A binder at this site on the 3H domain-containing protein from Clostridioides difficile faced a mixed chemical problem. Aromatic and aliphatic side chains from strands, loops and helices lay among polar and charged groups, so the antibody Fv had to cover nonpolar surface without leaving buried polar atoms short of partners.

Target sequence: MRARGFEIIATPQGYIIYNQPYFTKQIKCKNHKDSKEIYDELKIIVDLGGIIKDVIVNHPTYGQITAELNIYSKMDIDNFMKKVETNEFKQLSVLTECSHIHTIEAIKEETIEAIVKELKDNGILS

Starting Fv: VH: QVQLKESGPGLVAPSQSLSITCTVSGFSLTSYGVNWVRQPPGKGLEWLGMILPLGFTGYNSALKSRLSISKDNSKSQVFLKMNSLHTDDTARYYCAREDDTPFDYWGQGTTLTVSS VL: DIQMTQSPASLSASVGETVTITCRASGNIDGKVAWYQQKQGKSPQLLVYYASNLADGVPSRFSGSGSGTQYSLKINSLQPEDFGSYYCQHDYTAPFTFGGGTKLEIK

In silico complex, binder last:
Amino acid sequence: MRARGFEIIATPQGYIIYNQPYFTKQIKCKNHKDSKEIYDELKIIVDLGGIIKDVIVNHPTYGQITAELNIYSKMDIDNFMKKVETNEFKQLSVLTECSHIHTIEAIKEETIEAIVKELKDNGILS
Amino acid sequence: QVQLKESGPGLVAPSQSLSITCTVSGFSLTSYGVNWVRQPPGKGLEWLGMILPLGFTGYNSALKSRLSISKDNSKSQVFLKMNSLHTDDTARYYCAREDDTPFDYWGQGTTLTVSS
Amino acid sequence: DIQMTQSPASLSASVGETVTITCRASGNIDGKVAWYQQKQGKSPQLLVYYASNLADGVPSRFSGSGSGTQYSLKINSLQPEDFGSYYCQHDYTAPFTFGGGTKLEIK
């Protein structure tokens, strides 16, 4: 698990933010029955303070495919779900028929641990 | 009317990076996938990779470490980026539309020459 | 990865003849074969998909057939505009590899 974070430094003109290491983990998730289960998974991660960087799928037709997500907030989830729901047919099967991997990031290691625990308690991890 | 058109730099030195743009019209990148294919002079066709409507990408495993495909749905553009070019990357590069059928529309292709 | 072995690599025939080009997959591809025509200096154009369905606007003298690992493209009553290169491709599972091509020349 890699550490990432940021540091805020006060100056006479205001605040400056540096890039700092976040904690990073790849989690394997079960396939979903429908779009609601997709939403619930993303919401658990974001509500606990996680960032969802991507999704990786080994699809029977498309092979190993990856989508960069960069989901930080509920608004990002809502925007992603609009894309999923307006793509009427073939792309939904990627998330409903296949297990998948997310790369998640968080400022604190305990955030990652809480996310993994909550996903496991909800039967989402495979 | 469905159209795809590739544009790129034409000539690039070895070890440099390539960026080719596929501009599409007559269809939406939110409804159709786009695939990249190349053809070295006098040789056959080689599948490079794809980008799907939701933004999923997949790549030819032999080239995966050097390739990146992205798109801008609002500009109707798909981008192929390739790093660490070799002279063997000299080819005509095509983008082609995909749906549930194989590649039904192709661009005219753009030639890349990799030479010192 | 599934490889497509296409034969022959080149073929000469007269106008009016019937020719057959074959493609063998290294594993079962369940009819997920496309055939393309590429005329000199032009982009490939789809002829046949899912082994036997003609793409829109393709003359009925073209036909595809096959199953499992063995597939063919047949051109009946060859016309002058049919010369060029022909490629098979599978779309069963990525990577979507092409055959090596067949160059069809008119005698």

Residues are numbered sequentially along each chain, not by an antibody scheme. Every structure and every effect on binding described here came from computation rather than experiment.

In the starting model, CDR-H2 supplied much of the interface. Heavy-chain M50 and L52 rested against target Y62, while heavy-chain L52, P53 and L54 gathered around target Q91. Heavy-chain F56 lay against target V55, I65, T66, A67 and V94, and heavy-chain T57 hydrogen-bonded to the backbone of target T66. Heavy-chain K64 made a hydrogen bond to target Q64, and heavy-chain D99 a salt bridge to target K90. Light-chain T93, A94 and F96 met the target loop running from P60 to Y62. Each trial was made from and compared with the incumbent, the best design up to that point.

Trial 1 introduced heavy-chain P53I, which was predicted to be severely damaging. The proline had sat against target Q91, and with isoleucine there the Fv could not be placed reliably on the target. A bulkier, branched side chain may have fitted this part of CDR-H2 poorly, although there were no dependable new contacts to confirm it.

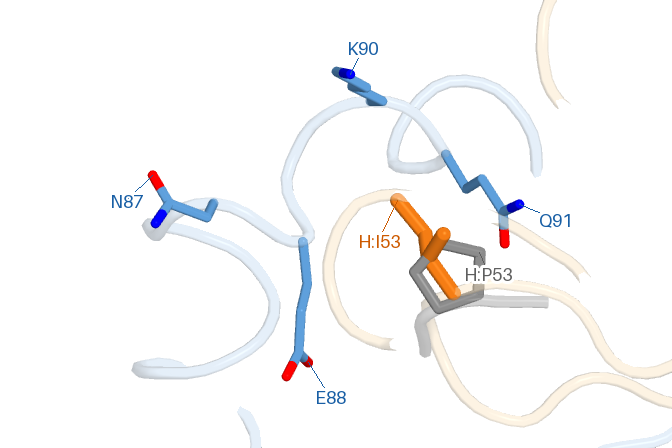
Heavy-chain P53I is shown with the old side chain in gray, the new one in orange, and target N87, E88, K90 and Q91 in blue. Here and below, any dashes link polar atoms that lie close in one sampled model; the text goes by what most predictions agree on, which may be fewer bonds.

In trial 2, heavy-chain L54N was predicted to do heavy damage. This CDR-H2 leucine had contacted target K83, V84, N87 and Q91, whereas the variant had no trustworthy binding geometry. Asparagine is close to leucine in size but polar, which suggests that the position needed nonpolar surface.

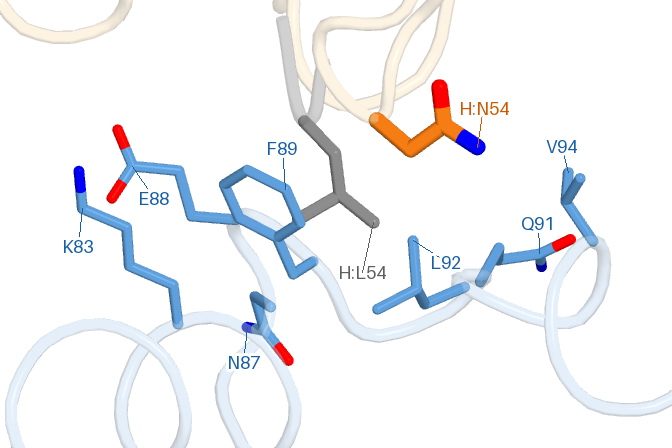
Heavy-chain L54N is shown with target K83, N87, F89, Q91 and their neighbours.

Heavy-chain T30Q, in trial 3, was predicted to be tolerated, with no real change. The CDR-H1 threonine had only grazed target N87, and the longer glutamine grazed target T86 as well. Both polar side chains probably remained largely in water at the rim of the interface. The starting design stayed the incumbent.

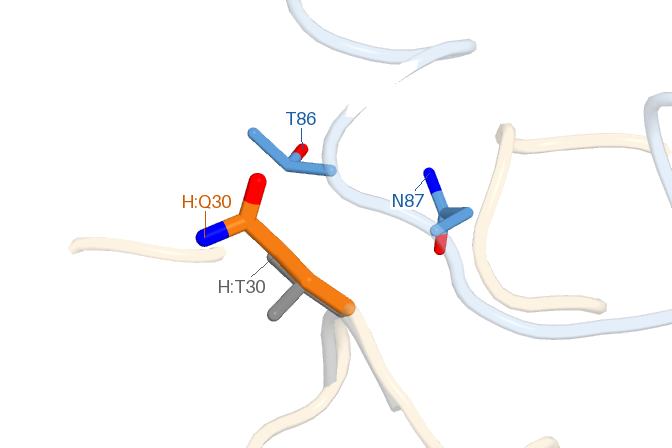
Heavy-chain T30Q appears beside target T86 and N87.

Trial 4 tested light-chain A94Y, and the predicted effect was strongly damaging. In CDR-L3, the alanine had nestled against target Y62 while its backbone hydrogen-bonded to that of target T61. The variant's position on the target was uncertain. With the two backbones so close, there was plausibly room for a methyl group but not for a phenol ring.

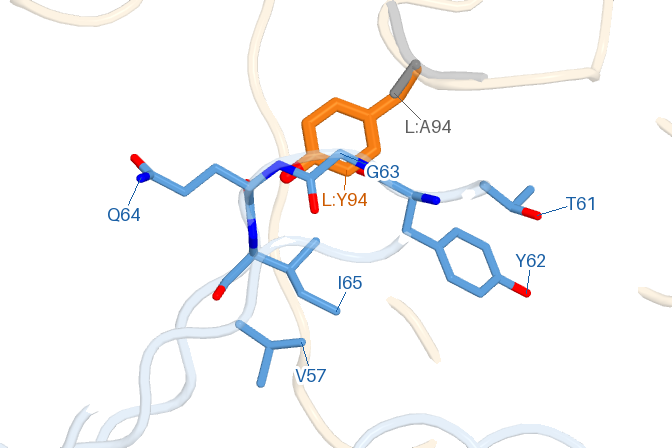
Light-chain A94Y is laid onto the earlier design's pose, with target V57 and T61 through I65.

Trial 5 combined heavy-chain G58F+E98V with light-chain Y92L, a set predicted to be highly damaging. The original contacts had all been light: heavy-chain G58 with target Q64 and I65, heavy-chain E98 with target Y62, and light-chain Y92 with target P60 and T61. No reliable complex emerged. Replacing glycine with a ring could have caused crowding, but the blame could not be assigned to any one mutation.

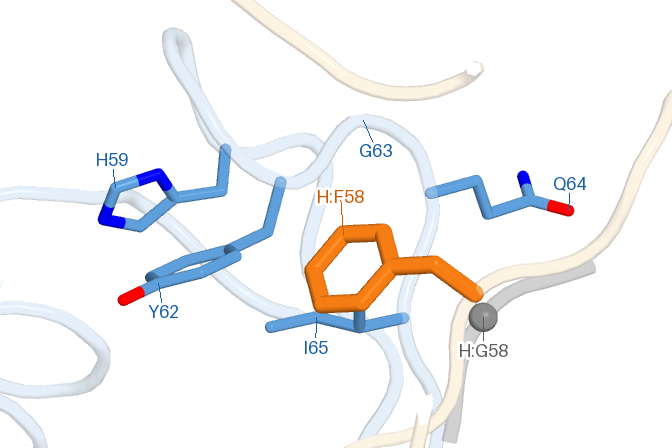
Heavy-chain G58F is laid onto the earlier design's pose, with target H59 and Y62 through I65.

In trial 6, light-chain D91I was predicted to be advantageous. Aspartate and isoleucine alike only brushed target T61, so the direct contacts of this CDR-L3 residue did not explain the gain. Elsewhere, heavy-chain F56 picked up target V57. One possibility is that removing a carboxylate near the interface lowered the cost of excluding water. The variant became the incumbent, and the mutation was carried forward.

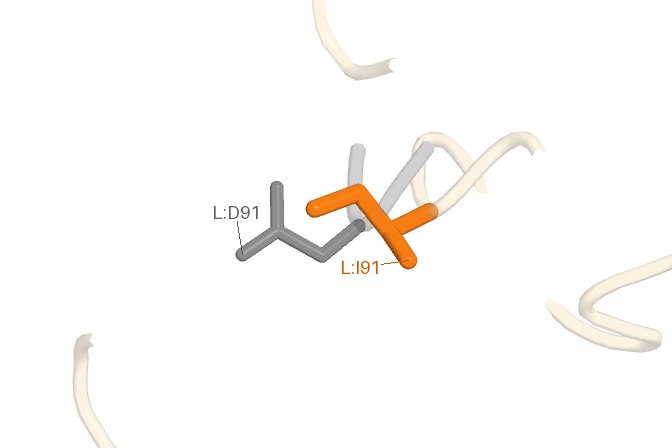
Light-chain D91I is shown with no target residue close enough to be drawn.

Trial 7 made heavy-chain P53G, which was predicted to be tolerated, leaving binding about level. In the incumbent's model the proline now leaned on target F89, and glycine kept no consistent contact with the target. That packing apparently counted for little in this setting, or was offset by freer backbone motion. The proline was retained.

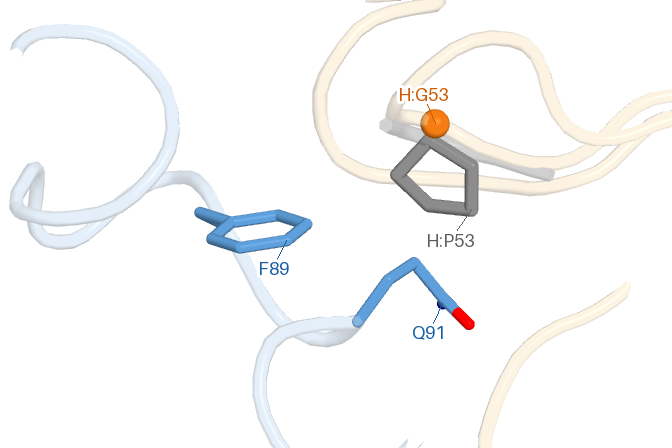
Heavy-chain P53G appears with target F89 and Q91.

Light-chain I91P followed in trial 8 and was predicted to be damaging. The faint contact with target T61 disappeared, and light-chain F96 also lost its packing against that threonine. Proline restricts the backbone and lacks an amide hydrogen, so it may have bent CDR-L3 away from a shape that isoleucine allowed.

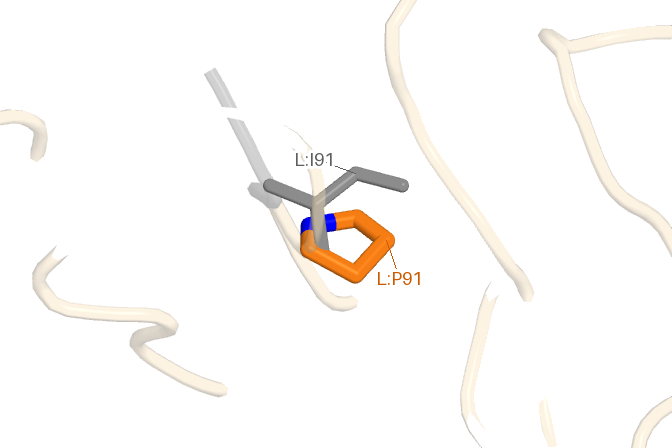
Light-chain I91P is shown without target residues, none being near enough to draw.

For heavy-chain L54V, in trial 9, the prediction was a damaging effect. Leucine had reached target K83, V84 and F89, whereas the shorter valine met target F89 and Q91. Heavy-chain F56 also came away from target V57 and V94, and heavy-chain E98 lost a hydrogen bond to target Y62. Taken with the asparagine result, this suggested that both the reach and the nonpolar character of leucine mattered.

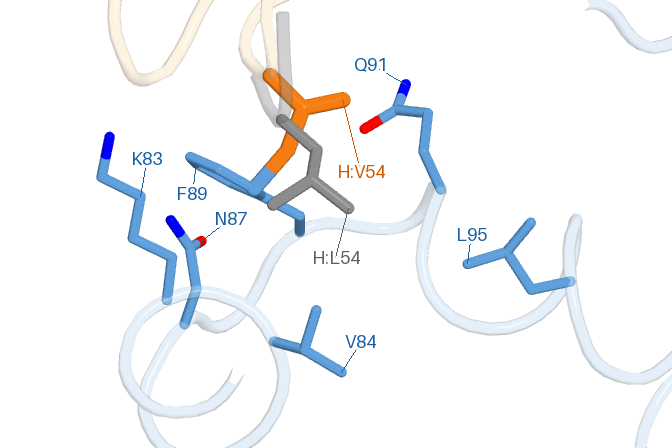
Heavy-chain L54V is shown among target K83, V84, N87, F89, Q91 and L95.

Trial 10 introduced heavy-chain G55P, which was predicted to be damaging. Glycine and proline both skimmed target T66 and A67, and heavy-chain L54 even gained a contact with target F80, so the contacts did not account for the loss. Glycine can adopt backbone angles closed to proline, and CDR-H2 may have needed them here.

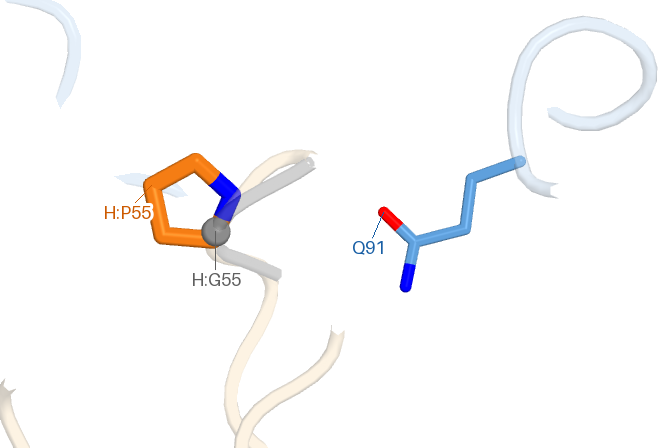
Heavy-chain G55P appears with target Q91.

In trial 11, heavy-chain P53L+G55V+T57Y was predicted to be severely damaging. Beforehand, heavy-chain P53 had touched target F89, heavy-chain G55 had skirted target T66 and A67, and heavy-chain T57 had paired with the backbone of target T66. Afterwards the complex could not be modelled with confidence. Enlarging three CDR-H2 residues may have distorted the loop, but this trial did not separate their effects.

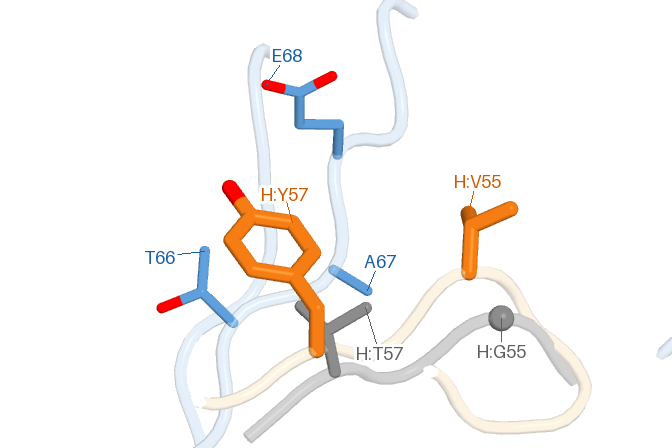
Heavy-chain T57Y and G55V are shown with target T66, A67 and E68.

Heavy-chain S31A, in trial 12, was predicted to be strongly advantageous. The CDR-H1 serine had made no lasting target contact, and alanine only just reached target F89. The larger changes lay elsewhere: heavy-chain F56 exchanged target V57 and V94 for target L92, and heavy-chain E98 settled against target Y62. Removing a hydroxyl near the phenyl ring may have let the surrounding nonpolar surfaces fit more closely. This design, carrying light-chain D91I too, became the incumbent.

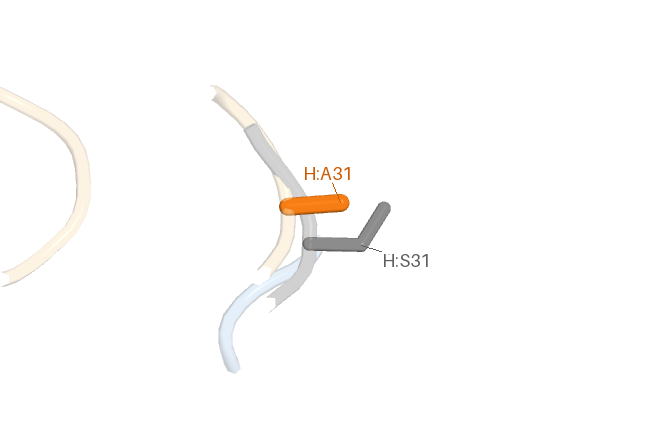
Heavy-chain S31A is shown with no target residue within drawing distance.

Trial 13 applied heavy-chain P53G to the new incumbent, where it was predicted to be damaging. Proline now lay against both target F89 and L92, while glycine offered a backbone hydrogen bond to target Q91. Heavy-chain L52, L54 and F56 all lost target L92, and the last of these returned to target V57 and V94. The contrast with trial 7 suggested that proline had become valuable once it supported a cluster around target L92. A mutation tolerated in one background need not be tolerated in another.

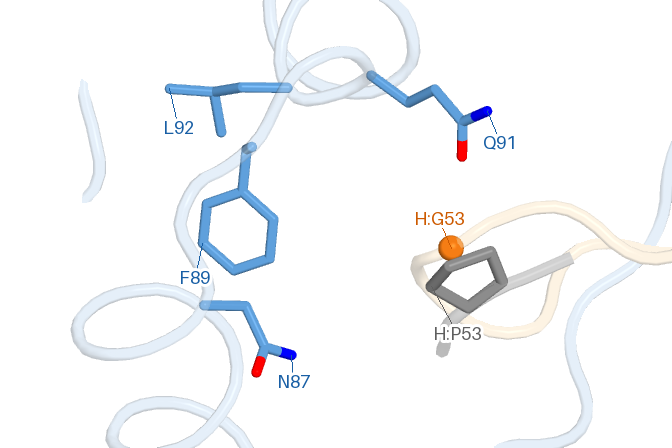
Heavy-chain P53G is shown with target N87, F89, Q91 and L92.

In trial 14, heavy-chain G55V was predicted to be very damaging. Valine kept the glancing contacts with target T66 and A67 and added one with target E68, but neighbouring heavy-chain F56 lost target L95. Like proline, beta-branched valine is poorly suited to the backbone angles that glycine often takes in turns, so loop strain was a reasonable inference. This mutation alone could have been enough to cause the outcome of trial 11.

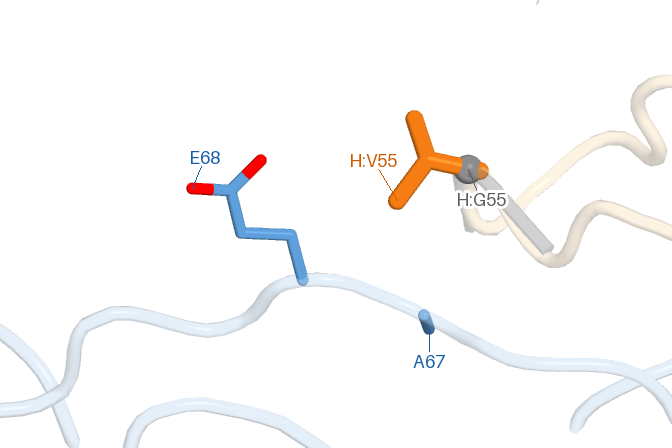
Heavy-chain G55V appears beside target A67 and E68.

Trial 15 brought together heavy-chain M50I+G55N+D100E, and the combination was predicted to be advantageous. Each position kept its partners: heavy-chain I50 packed against target Y62, heavy-chain N55 skimmed target T66 and A67, and heavy-chain E100, in CDR-H3, remained at the fringe of target K90. Heavy-chain E98 gained target F89, while heavy-chain L54 lost target L92.

Isoleucine is nonpolar and less flexible than methionine, asparagine accepts glycine-like backbone angles far more readily than valine or proline, and glutamate preserves the charge of aspartate. Those properties may explain why the set fitted, but none of the mutations was tested alone. All three passed into the new incumbent.

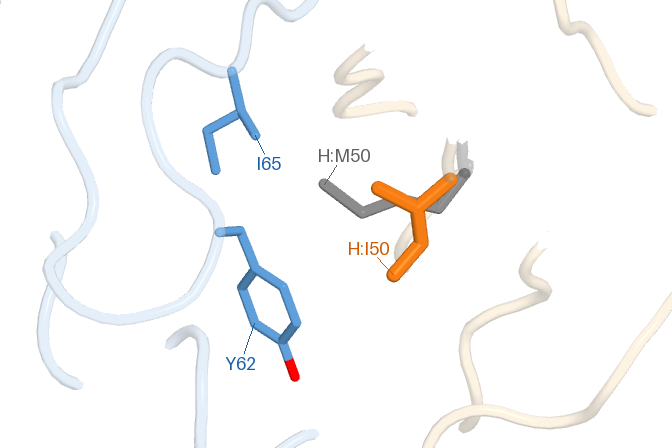
Heavy-chain M50I is shown with target Y62 and I65.

With heavy-chain L52I, trial 16 gave a change predicted to be tolerated and essentially neutral. Both isomers contacted target Y62, F89 and L92. Heavy-chain L54 regained target L92 as heavy-chain P53 lost it, and heavy-chain E98 parted from target F89. These shifts seemed to balance, and the incumbent kept its leucine.

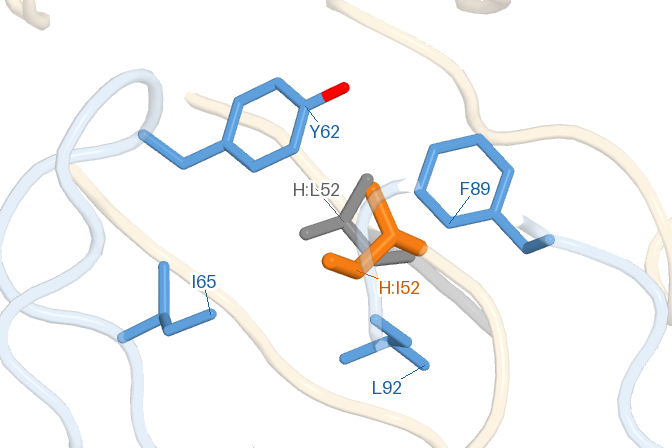
Heavy-chain L52I is shown among target Y62, I65, F89 and L92.

Trial 17 tested heavy-chain I50E, which was predicted to be severely damaging. Isoleucine had pressed against target Y62, but glutamate found no stable target partner. Heavy-chain L52 and E98 also lost target F89, and heavy-chain P53 lost target L92. Since methionine and isoleucine had both served here, the likely problem was a charge placed where the tyrosine ring needed a nonpolar neighbour.

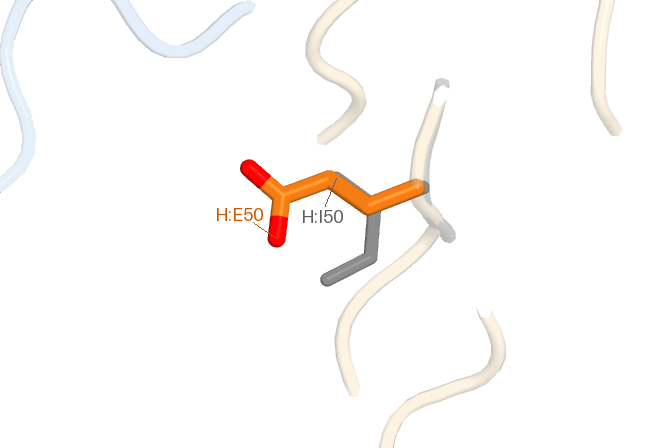
Heavy-chain I50E is shown with the old binder laid onto the new pose and no target residue close enough to be drawn.

The best design overall was that of trial 15, with heavy-chain S31A+M50I+G55N+D100E and light-chain D91I. It was predicted to bind far better than the starting Fv, and its interface was modelled with confidence.

Final Fv: VH: QVQLKESGPGLVAPSQSLSITCTVSGFSLTAYGVNWVRQPPGKGLEWLGIILPLNFTGYNSALKSRLSISKDNSKSQVFLKMNSLHTDDTARYYCAREDETPFDYWGQGTTLTVSS VL: DIQMTQSPASLSASVGETVTITCRASGNIDGKVAWYQQKQGKSPQLLVYYASNLADGVPSRFSGSGSGTQYSLKINSLQPEDFGSYYCQHIYTAPFTFGGGTKLEIK

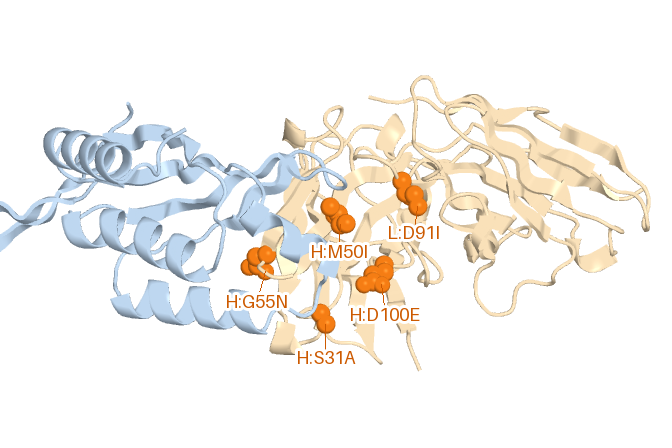
The whole final complex is shown with the target in pale blue, the binder in pale orange and the side chains that differ from the start as orange spheres.

The predictions favored a binder that covered target Y62, F89 and L92 with closely fitted nonpolar side chains. On the heavy chain, that meant isoleucine or methionine at 50, leucine or isoleucine at 52 and proline at 53, with leucine at 54 reaching target K83. Heavy-chain F56, never varied, bridged the target's strand residues and its helical L92 and L95. Heavy-chain E98 and light-chain A94 and F96 completed the surroundings of target Y62. Hydrogen bonds joined heavy-chain T57, K64 and E98 to target T66, Q64 and Y62, respectively, and light-chain T93 and A94 to the target backbone at P60 and T61.

Beside this core, the predictions preferred alanine to serine at heavy-chain 31 and isoleucine to aspartate at light-chain 91, although neither made much direct contact, and they accepted glycine or asparagine at heavy-chain 55. They disfavored a negative charge at heavy-chain 50, isoleucine at heavy-chain 53 (and glycine, once target L92 was engaged), a shorter or polar residue at heavy-chain 54, valine or proline at heavy-chain 55, proline at light-chain 91 and a large ring at light-chain 94.